Scientist: What sort of surface does this minibinder cover on its target, the putative mannose-1-phosphate guanylyltransferase (GDP) from Nitrospira?

Colleague: A patch of helices, loops and a little strand, mixing nonpolar and charged side chains. All structures and outcomes here are computed predictions rather than experimental measurements.

Scientist: The target sequence is: MMQTYTKSMQGNTRTASPLWSIVLAGGEGKRLAPVIKQWLGEEKPKQYCTFTGTRSMLQHTVDRADCLAAPEQRVTVVGAHHEAEAVRQLDSRGGKLVLQPANRDTAAGIYLPLTYVRAMDPDATVVIYPSDHFIYPEGVFIDAVRHAALAADLMDDRLMLLGIRPDAKEFEYGHIKLDQRVADYGPHSVWTVDQFLEKPDPRTAGSLGEEVLWNTMIIVAKVDMLWKLGEKTLPSMMRLFETFQPAIGTSRELQVLGRLYERMPVRNFSSDVLERAPSHVAAFEVRDVAWNDWGRAERITESLRGIGKVPVFSAELTGVA

The 63-residue starting binder is: MKKYFKRFTFKQSLIMFIYFLNKYLYYYKRRKDSSSRRIAKYYKKYVIYYYESAIYNYKKERR

Here is the predicted structure of the unmutated complex.
């Protein structure tokens, strides 16, 4: 079990690189769109909304990421049509903003910002954060991510996928069927993965048994490892990004990216990468953290009540279907 | 906190100590920047923690 700790530390300069952050903010937030439109009088993706206090979900996510890596090592990817809002919300926080020309689902959404990190630091370890999830308490989560980064540096043949042990029956999340526990980092455990199922139906979910985690899509990996996994599972997509990488930082960057996205296939990271390569995934079990994707309005109210906070929107909005 | 020291050997504790020490030193060298100073402070806690784990397990393993 613990023998895997020692391999990566001796003579390997790749672990000397600073941690990098990727913040995923290119989503459209469709499940909550009717509630948000009724609330704000306009369409606005969930990550740009402030549901409690004074910060949007994107701003919370960036502030969280900046506890682990400097803004100079942060890449935030947004849809090009949301550039003005993203610039406004991140102006004082710095970092690199990357504009995705078109939505090509989650695989391109991950590999585009990864190409930027790779161009700047191919030896980096990266943390990938969705920008529209509820996470509490922040300090416990940050400690978990810090240890997941250590685990990714030591087990550099796989990605660390942060997972939460289910406390209810939910089928809208990816499910990680655990195999063997192979390491511990404080209260957190690392598991090999038997099977990954993106949003299984109730019968299939029931067949997985009791040793399951919910997929959070918070990913920690060596850039090189994640790139090689993409080459194995998404070869045509990765050839496009390999072609793009030399253009980064040149006057041709945006032109090359635009042409590249005309040919970019639509691929889902969960079903097209994670489900196809469970041997390249380790589940990092996060304990003592509340996590929710806030896909339904009533969950927002429940989450905030559970931590003693008040939503900025009216309670009657939670009844809108 | 000390309840997790038993999960490690001396060697494992030392590897984790060195890992977090290297991260701490990276940000400490850049401490004029406020973000780097804050991040260094967070890593320092783990440097101390795994140093103490290494001492604990060194003593335990020499008995």
């Amino acid at each position: 079990m613990m023998q895997t700790y020692t391999k990566s530390m001796q003579g390997n300069t790749r672990t000397a690189s600073p941690l990098w952050s990727i913040v995923l903010a290119g989503g459209e937030g469709k499940r909550l769109a009717p509630v948000i439109k009724q609330w704000l009088g306009e369409e606005k993706p969930k990550q740009y909304c402030t549901f409690t206090g004074t910060r949007s979900m994107l701003q919370h996510t960036v502030d969280r990421a900046d506890c682990l890596a400097a803004p100079e090592q942060r890449v935030t990817v947004v849809g090009a049509h949301h550039e003005a809002e993203a610039v406004r919300q991140l102006d004082s926080r710095g970092g690199k903003l990357v504009l995705q020309p078109a939505n090509r689902d989650t695989a391109a959404g991950i590999y585009l910002p990864l190409t930027y990190v790779r161009a700047m630091d191919p030896d980096a370890t990266v943390v990938i954060y969705p920008s529209d999830h509820f996470i509490y308490p922040e300090g416990v989560f940050i400690d978990a991510v810090r240890h997941a980064a250590l685990a990714a540096d030591l087990m550099d043949d796989r990605l660390m996928l942060l997972g939460i042990r289910p406390d209810a029956k939910e089928f809208e999340y990816g499910h990680i069927k655990l195999d063997q526990r192979v390491a511990d980092y404080g209260p957190h455990s690392v598991w090999t993965v038997d099977q990954f199922l993106e949003k299984p139906d109730p019968r299939t979910a029931g067949s997985l048994g009791e040793e399951v985690l919910w997929n959070t899509m918070i990913i920690v990996a060596k850039v090189d490892m994640l790139w090689k996994l993409g080459e194995k599972t998404l070869p045509s997509m990765m050839r496009l990004f390999e072609t793009f990488q030399p253009a980064i930082g040149t006057s041709r960057e945006l032109q090359v990216l635009g042409r590249l996205y005309e040919r970019m296939p639509v691929r889902n990271f969960s079903s097209d990468v994670l489900e196809r390569a469970p041997s390249h995934v380790a589940a990092f079990e996060v304990r003592d953290v509340a996590w929710n994707d806030w896909g339904r309005a009533e969950r927002i109210t429940e989450s905030l009540r559970g931590i003693g906070k008040v939503p900025v929107f009216s309670a009657e909005l939670t009844g809108v279907a | 906190m000390k309840k997790y020291f038993k999960r490690f050997t001396f060697k494992q504790s030392l590897i984790m100590f060195i890992y977090f020490l290297n991260k701490y030193l990276y940000y400490y060298k850049r401490r004029k920047d406020s973000s780097s100073r804050r991040i260094a402070k967070y890593y320092k806690k783990y440097v101390i923690y795994y140093y103490e784990s290494a001492i604990y397990n060194y003593k335990k393993e020499r008995r």

Each step is compared with the running best. What happens with Y19V in the binder's second helix, where the tyrosine touches target M9, L150 and D153 and hydrogen-bonds to D153?

Colleague: Predicted binding is weaker, and no reliable pose emerges. Valine is short and has no hydroxyl, so it probably gives up both packing and the hydrogen bond.

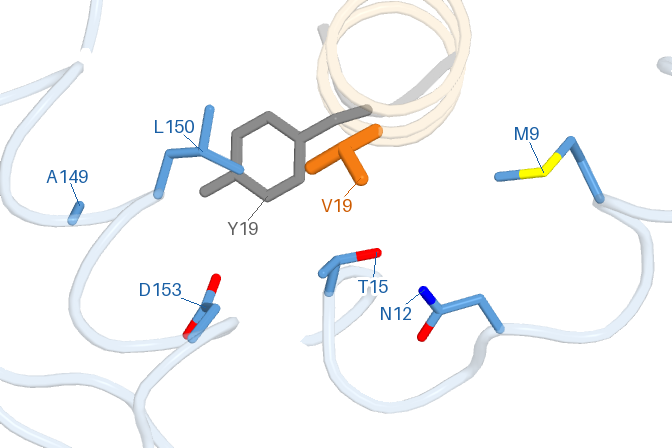
Y19V near target M9, L150 and D153, with the old side chain gray, the new one orange and target residues blue. Dashes in these pictures mark polar contacts in a single prediction; only those that persist from model to model count as bonds in the text.

Scientist: In the third helix, binder I39 rests against target A69 and A70. How does I39L fare?

Colleague: Predicted affinity is lower, with the binder's placement uncertain. Leucine is the same size but branches farther from the backbone, which may fit these alanines less well.

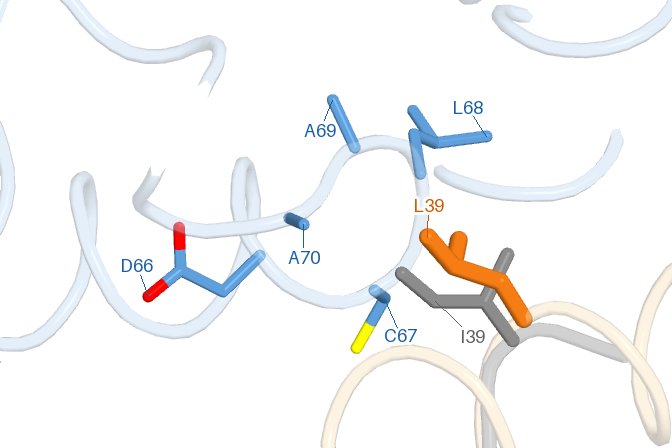
I39L overlaid on the earlier pose, near target A69 and A70.

Scientist: And Q12F? That second-helix glutamine has no consistent target contact.

Colleague: The mutation is predicted to be very damaging, and yields no dependable pose. The contacts don't explain this, though a bulky ring may be hard to accommodate there.

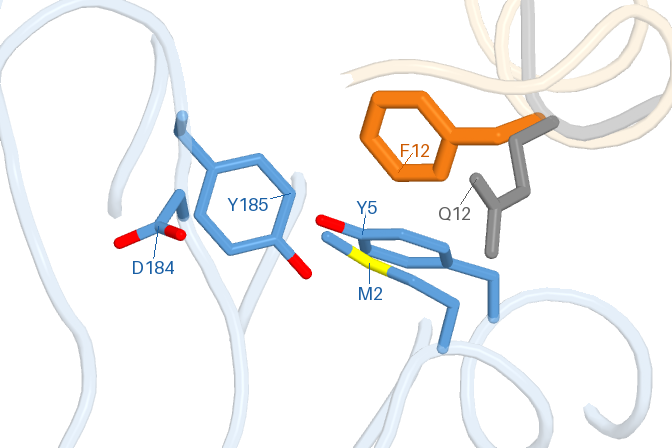
Q12F overlaid on the earlier pose, near target M2, Y5, D184 and Y185.

Scientist: What about Y19F, at the binder tyrosine that touches target M9 and L150 and bonds to D153?

Colleague: The modelled interaction gets weaker, and the pose is unresolved. Phenylalanine keeps the ring and lacks only the hydroxyl, suggesting that the hydrogen bond matters in its own right.

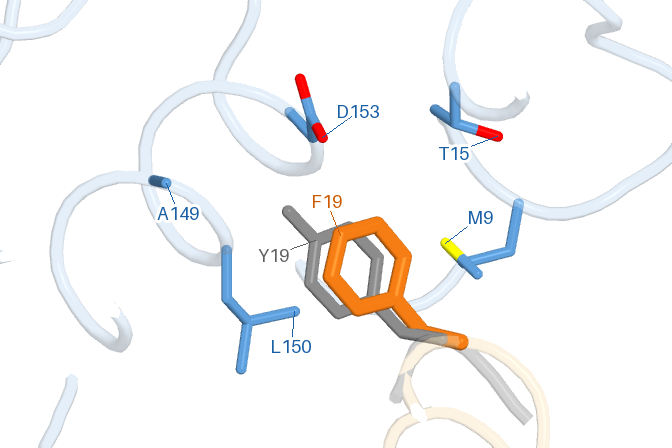
Y19F overlaid on the earlier pose, near target M9, L150 and D153.

Scientist: Binder I15, in the second helix, leans on target M9. What does I15H do?

Colleague: It lowers predicted affinity and leaves no trustworthy pose. A polar ring is probably a poorer partner for methionine than isoleucine's hydrocarbon.

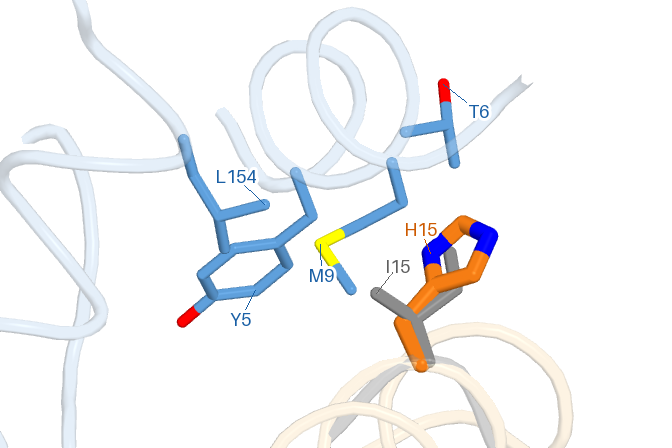
I15H overlaid on the earlier pose, near target Y5 and M9.

Scientist: On the same helix, F20 lies against target R146 and L150. How about F20L?

Colleague: Predicted binding is far weaker, without a clear placement. Leucine is hydrophobic too, but presumably cannot replace a broad ring spanning the arginine and leucine. The starting design remains the running best.

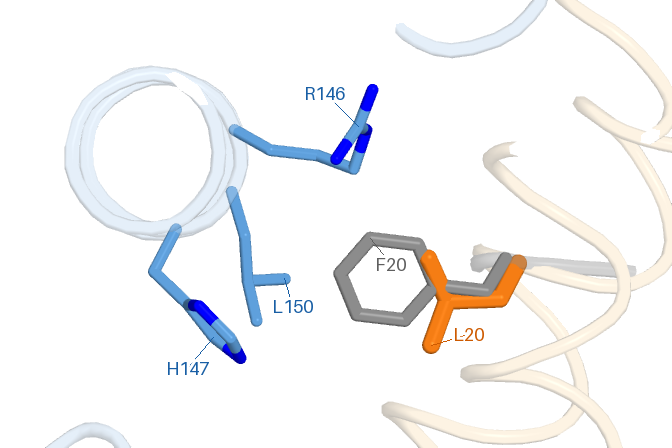
F20L overlaid on the earlier pose, near target R146, H147 and L150.

Scientist: And M16I, where the second-helix methionine touches target L150 and Y185?

Colleague: Predicted binding is stronger, so M16I joins the running best. Isoleucine keeps only the L150 contact, while binder R38 gains a hydrogen bond to the backbone of target D66. The compact, less flexible side chain may let the binder seat better.

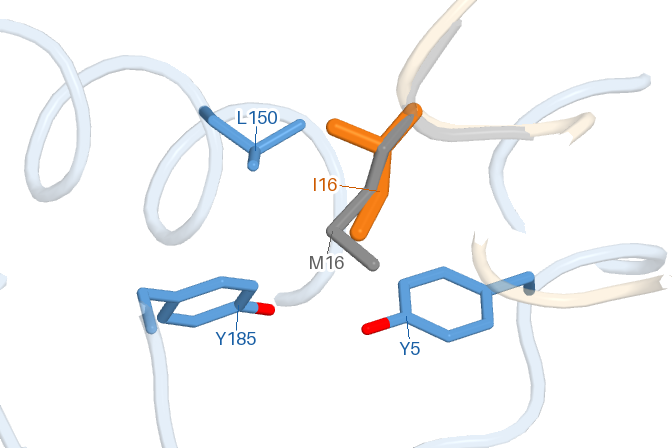
M16I beside target Y5, L150 and Y185.

Scientist: Binder K23, also in the second helix, hydrogen-bonds to the backbone of target T15 and S17. What comes of K23M?

Colleague: The modelled interaction gets much weaker, with no reliable pose. Methionine has similar reach but no ammonium group, so it probably leaves those backbone carbonyls without a partner.

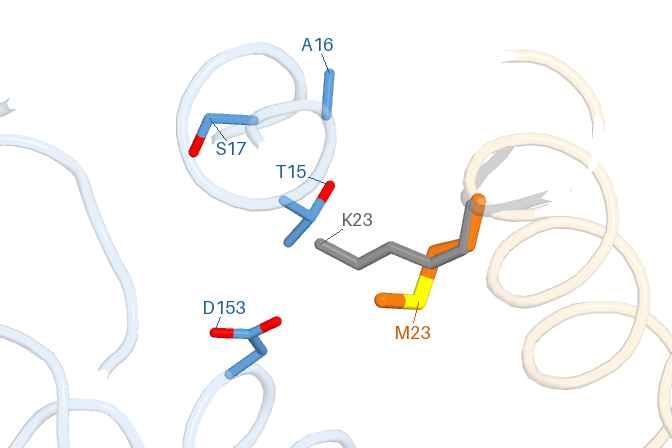
K23M overlaid on the earlier pose, near target T15, S17 and D153.

Scientist: What if K23L replaces that same backbone-bonding lysine?

Colleague: Predicted affinity is far lower, and the placement is again uncertain. Neither nonpolar side chain can donate hydrogen bonds, which points to lysine's charged tip as the useful feature.

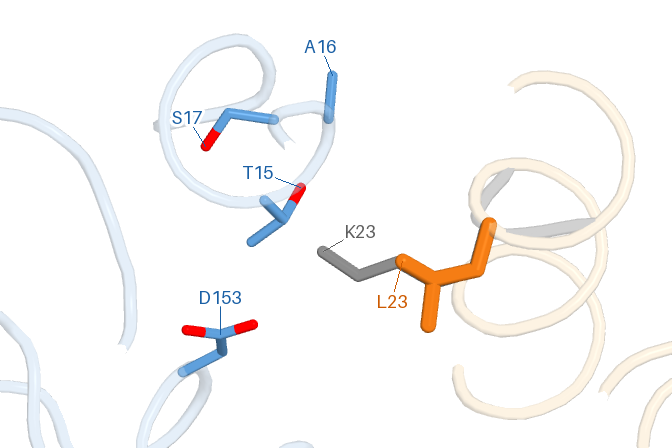
K23L overlaid on the earlier pose, near target T15, S17 and D153.

Scientist: How does F20Q do, at the binder ring that meets target R146 and L150?

Colleague: It is predicted to be severely damaging, leaving no pose clear enough to read. Both polar glutamine and nonpolar leucine fall short, so the large aromatic face is likely what counts.

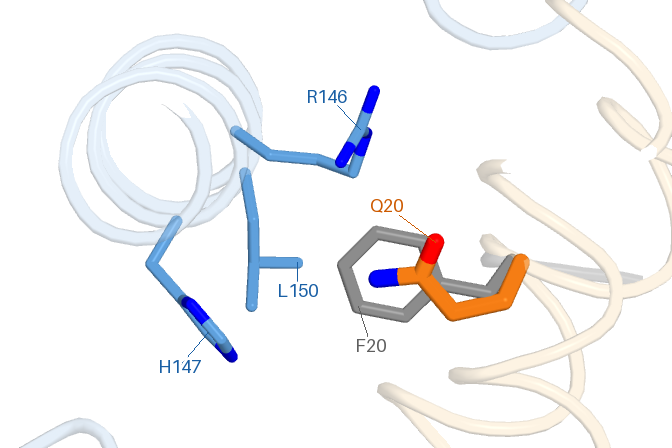
F20Q overlaid on the earlier pose, near target R146, H147 and L150.

Scientist: In the running best, Y19 touches target T15, L150 and D153, still bonding to D153. What about Y19H?

Colleague: Predicted binding is weaker. Histidine stays against L150 and D153 but loses T15 and the hydrogen bond, and binder Y42 loses contact with target C67. As with valine and phenylalanine, the missing feature seems to be a donor that reaches the aspartate.

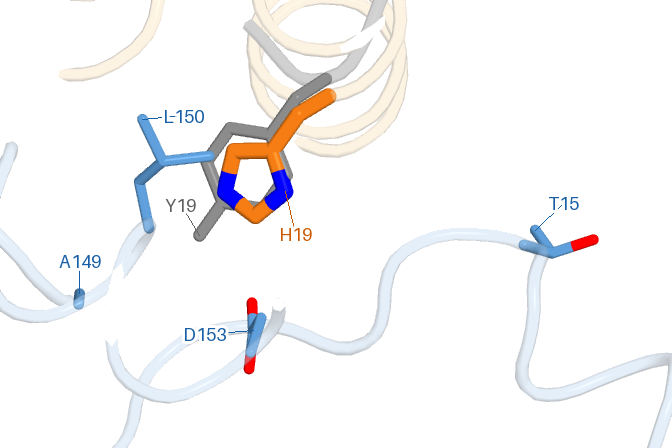
Y19H beside target T15, L150 and D153.

Scientist: D33 sits in a binder loop, close to target E72, which is also negative. What does D33K give?

Colleague: Higher predicted affinity, so it is carried forward with M16I. The lysine forms a salt bridge with E72, plausibly turning repulsion into attraction.

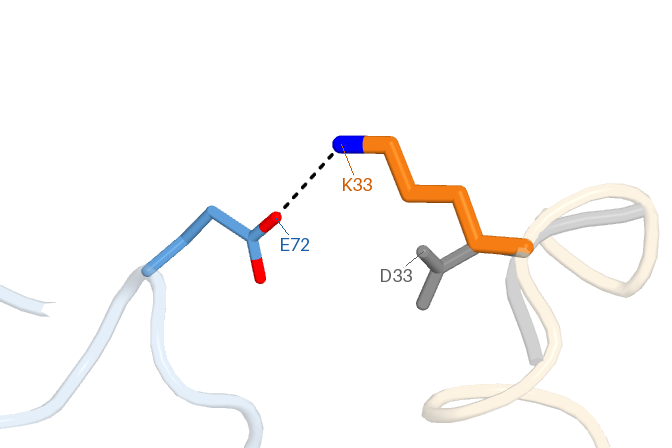
D33K beside target E72.

Scientist: In the binder's third helix, Y46 touches target D143, R146 and H147 and hydrogen-bonds to D143. And Y46E?

Colleague: The modelled interaction gets far weaker. Glutamate touches R146 and forms a salt bridge with it, but also sits near the negative D143. That repulsion, with the lost hydrogen bond and ring packing, probably outweighs the new pairing.

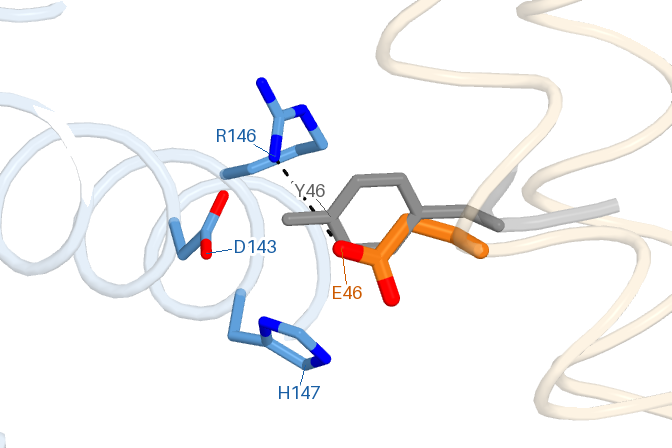
Y46E beside target D143, R146 and H147.

Scientist: What happens with Y26A, where the binder's second-helix tyrosine rests on target P18?

Colleague: Predicted affinity is much lower. Alanine makes no lasting target contact, and binder K33 loses its salt bridge to target E72. Binder F8, Y42 and Y50 gain packing against target D184, R146 and H147 respectively, without making up the loss. Aromatic rings stack well on proline, so Y26 may steady this end of the interface.

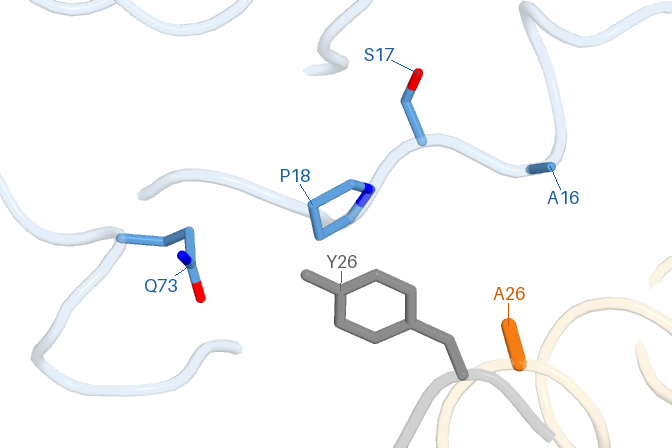
Y26A beside target S17, P18 and Q73.

Scientist: Binder Y42, in the third helix, touches target C67 in the running best. How does Y42E fare?

Colleague: It is predicted to be advantageous and is kept. Glutamate gives up C67 and only grazes target R146, so the contacts don't explain the gain well. A loose attraction to the arginine is possible.

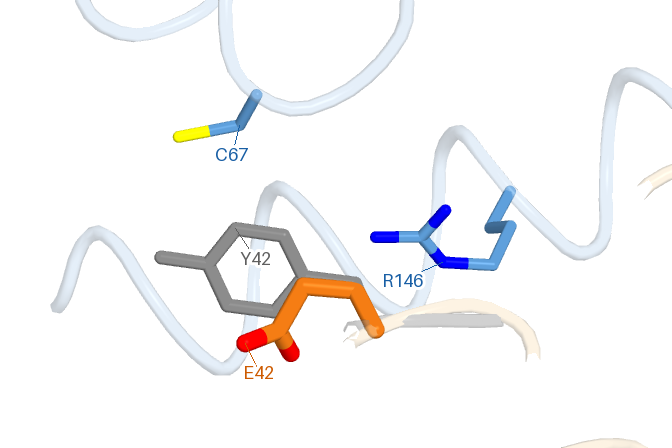
Y42E beside target C67 and R146.

Scientist: Which design is best overall?

Colleague: M16I/D33K/Y42E, with far stronger predicted binding than the start and a confidently modelled interface. Its sequence is: MKKYFKRFTFKQSLIIFIYFLNKYLYYYKRRKKSSSRRIAKEYKKYVIYYYESAIYNYKKERR

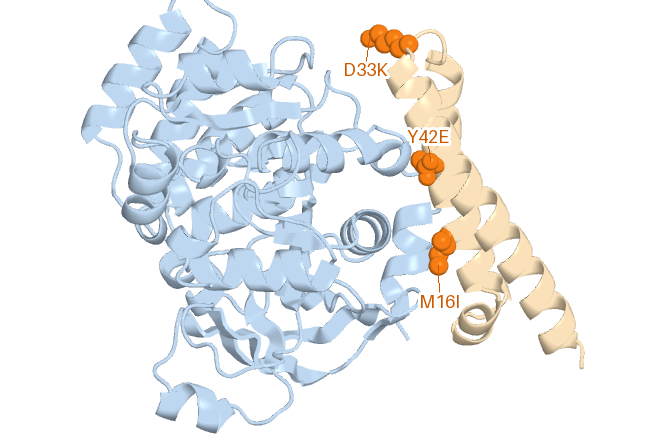
The whole final complex, with the target pale blue, the binder pale orange and the M16I/D33K/Y42E side chains as orange spheres.

Scientist: So what does this target want from a binder?

Colleague: The predictions favor a second helix combining aromatic packing with well-placed donors: Y19 bonding to target D153, F20 across target R146 and L150, K23 reaching the target backbone at T15 and S17, and Y26 on target P18. Isoleucine suits binder positions 15, 16 and 39, which face nonpolar side chains. They also favor tyrosine at 46 for target D143, lysine at 33 for target E72, and glutamate at 42. Binder Y4, R7 and F8 cover target D184 to P187, though no step tests them.

The predictions argue against shrinking the rings at 19, 20, 26 and 46, removing the donors at 19 and 23, putting phenylalanine at 12, or placing an acidic side chain beside target E72 or D143.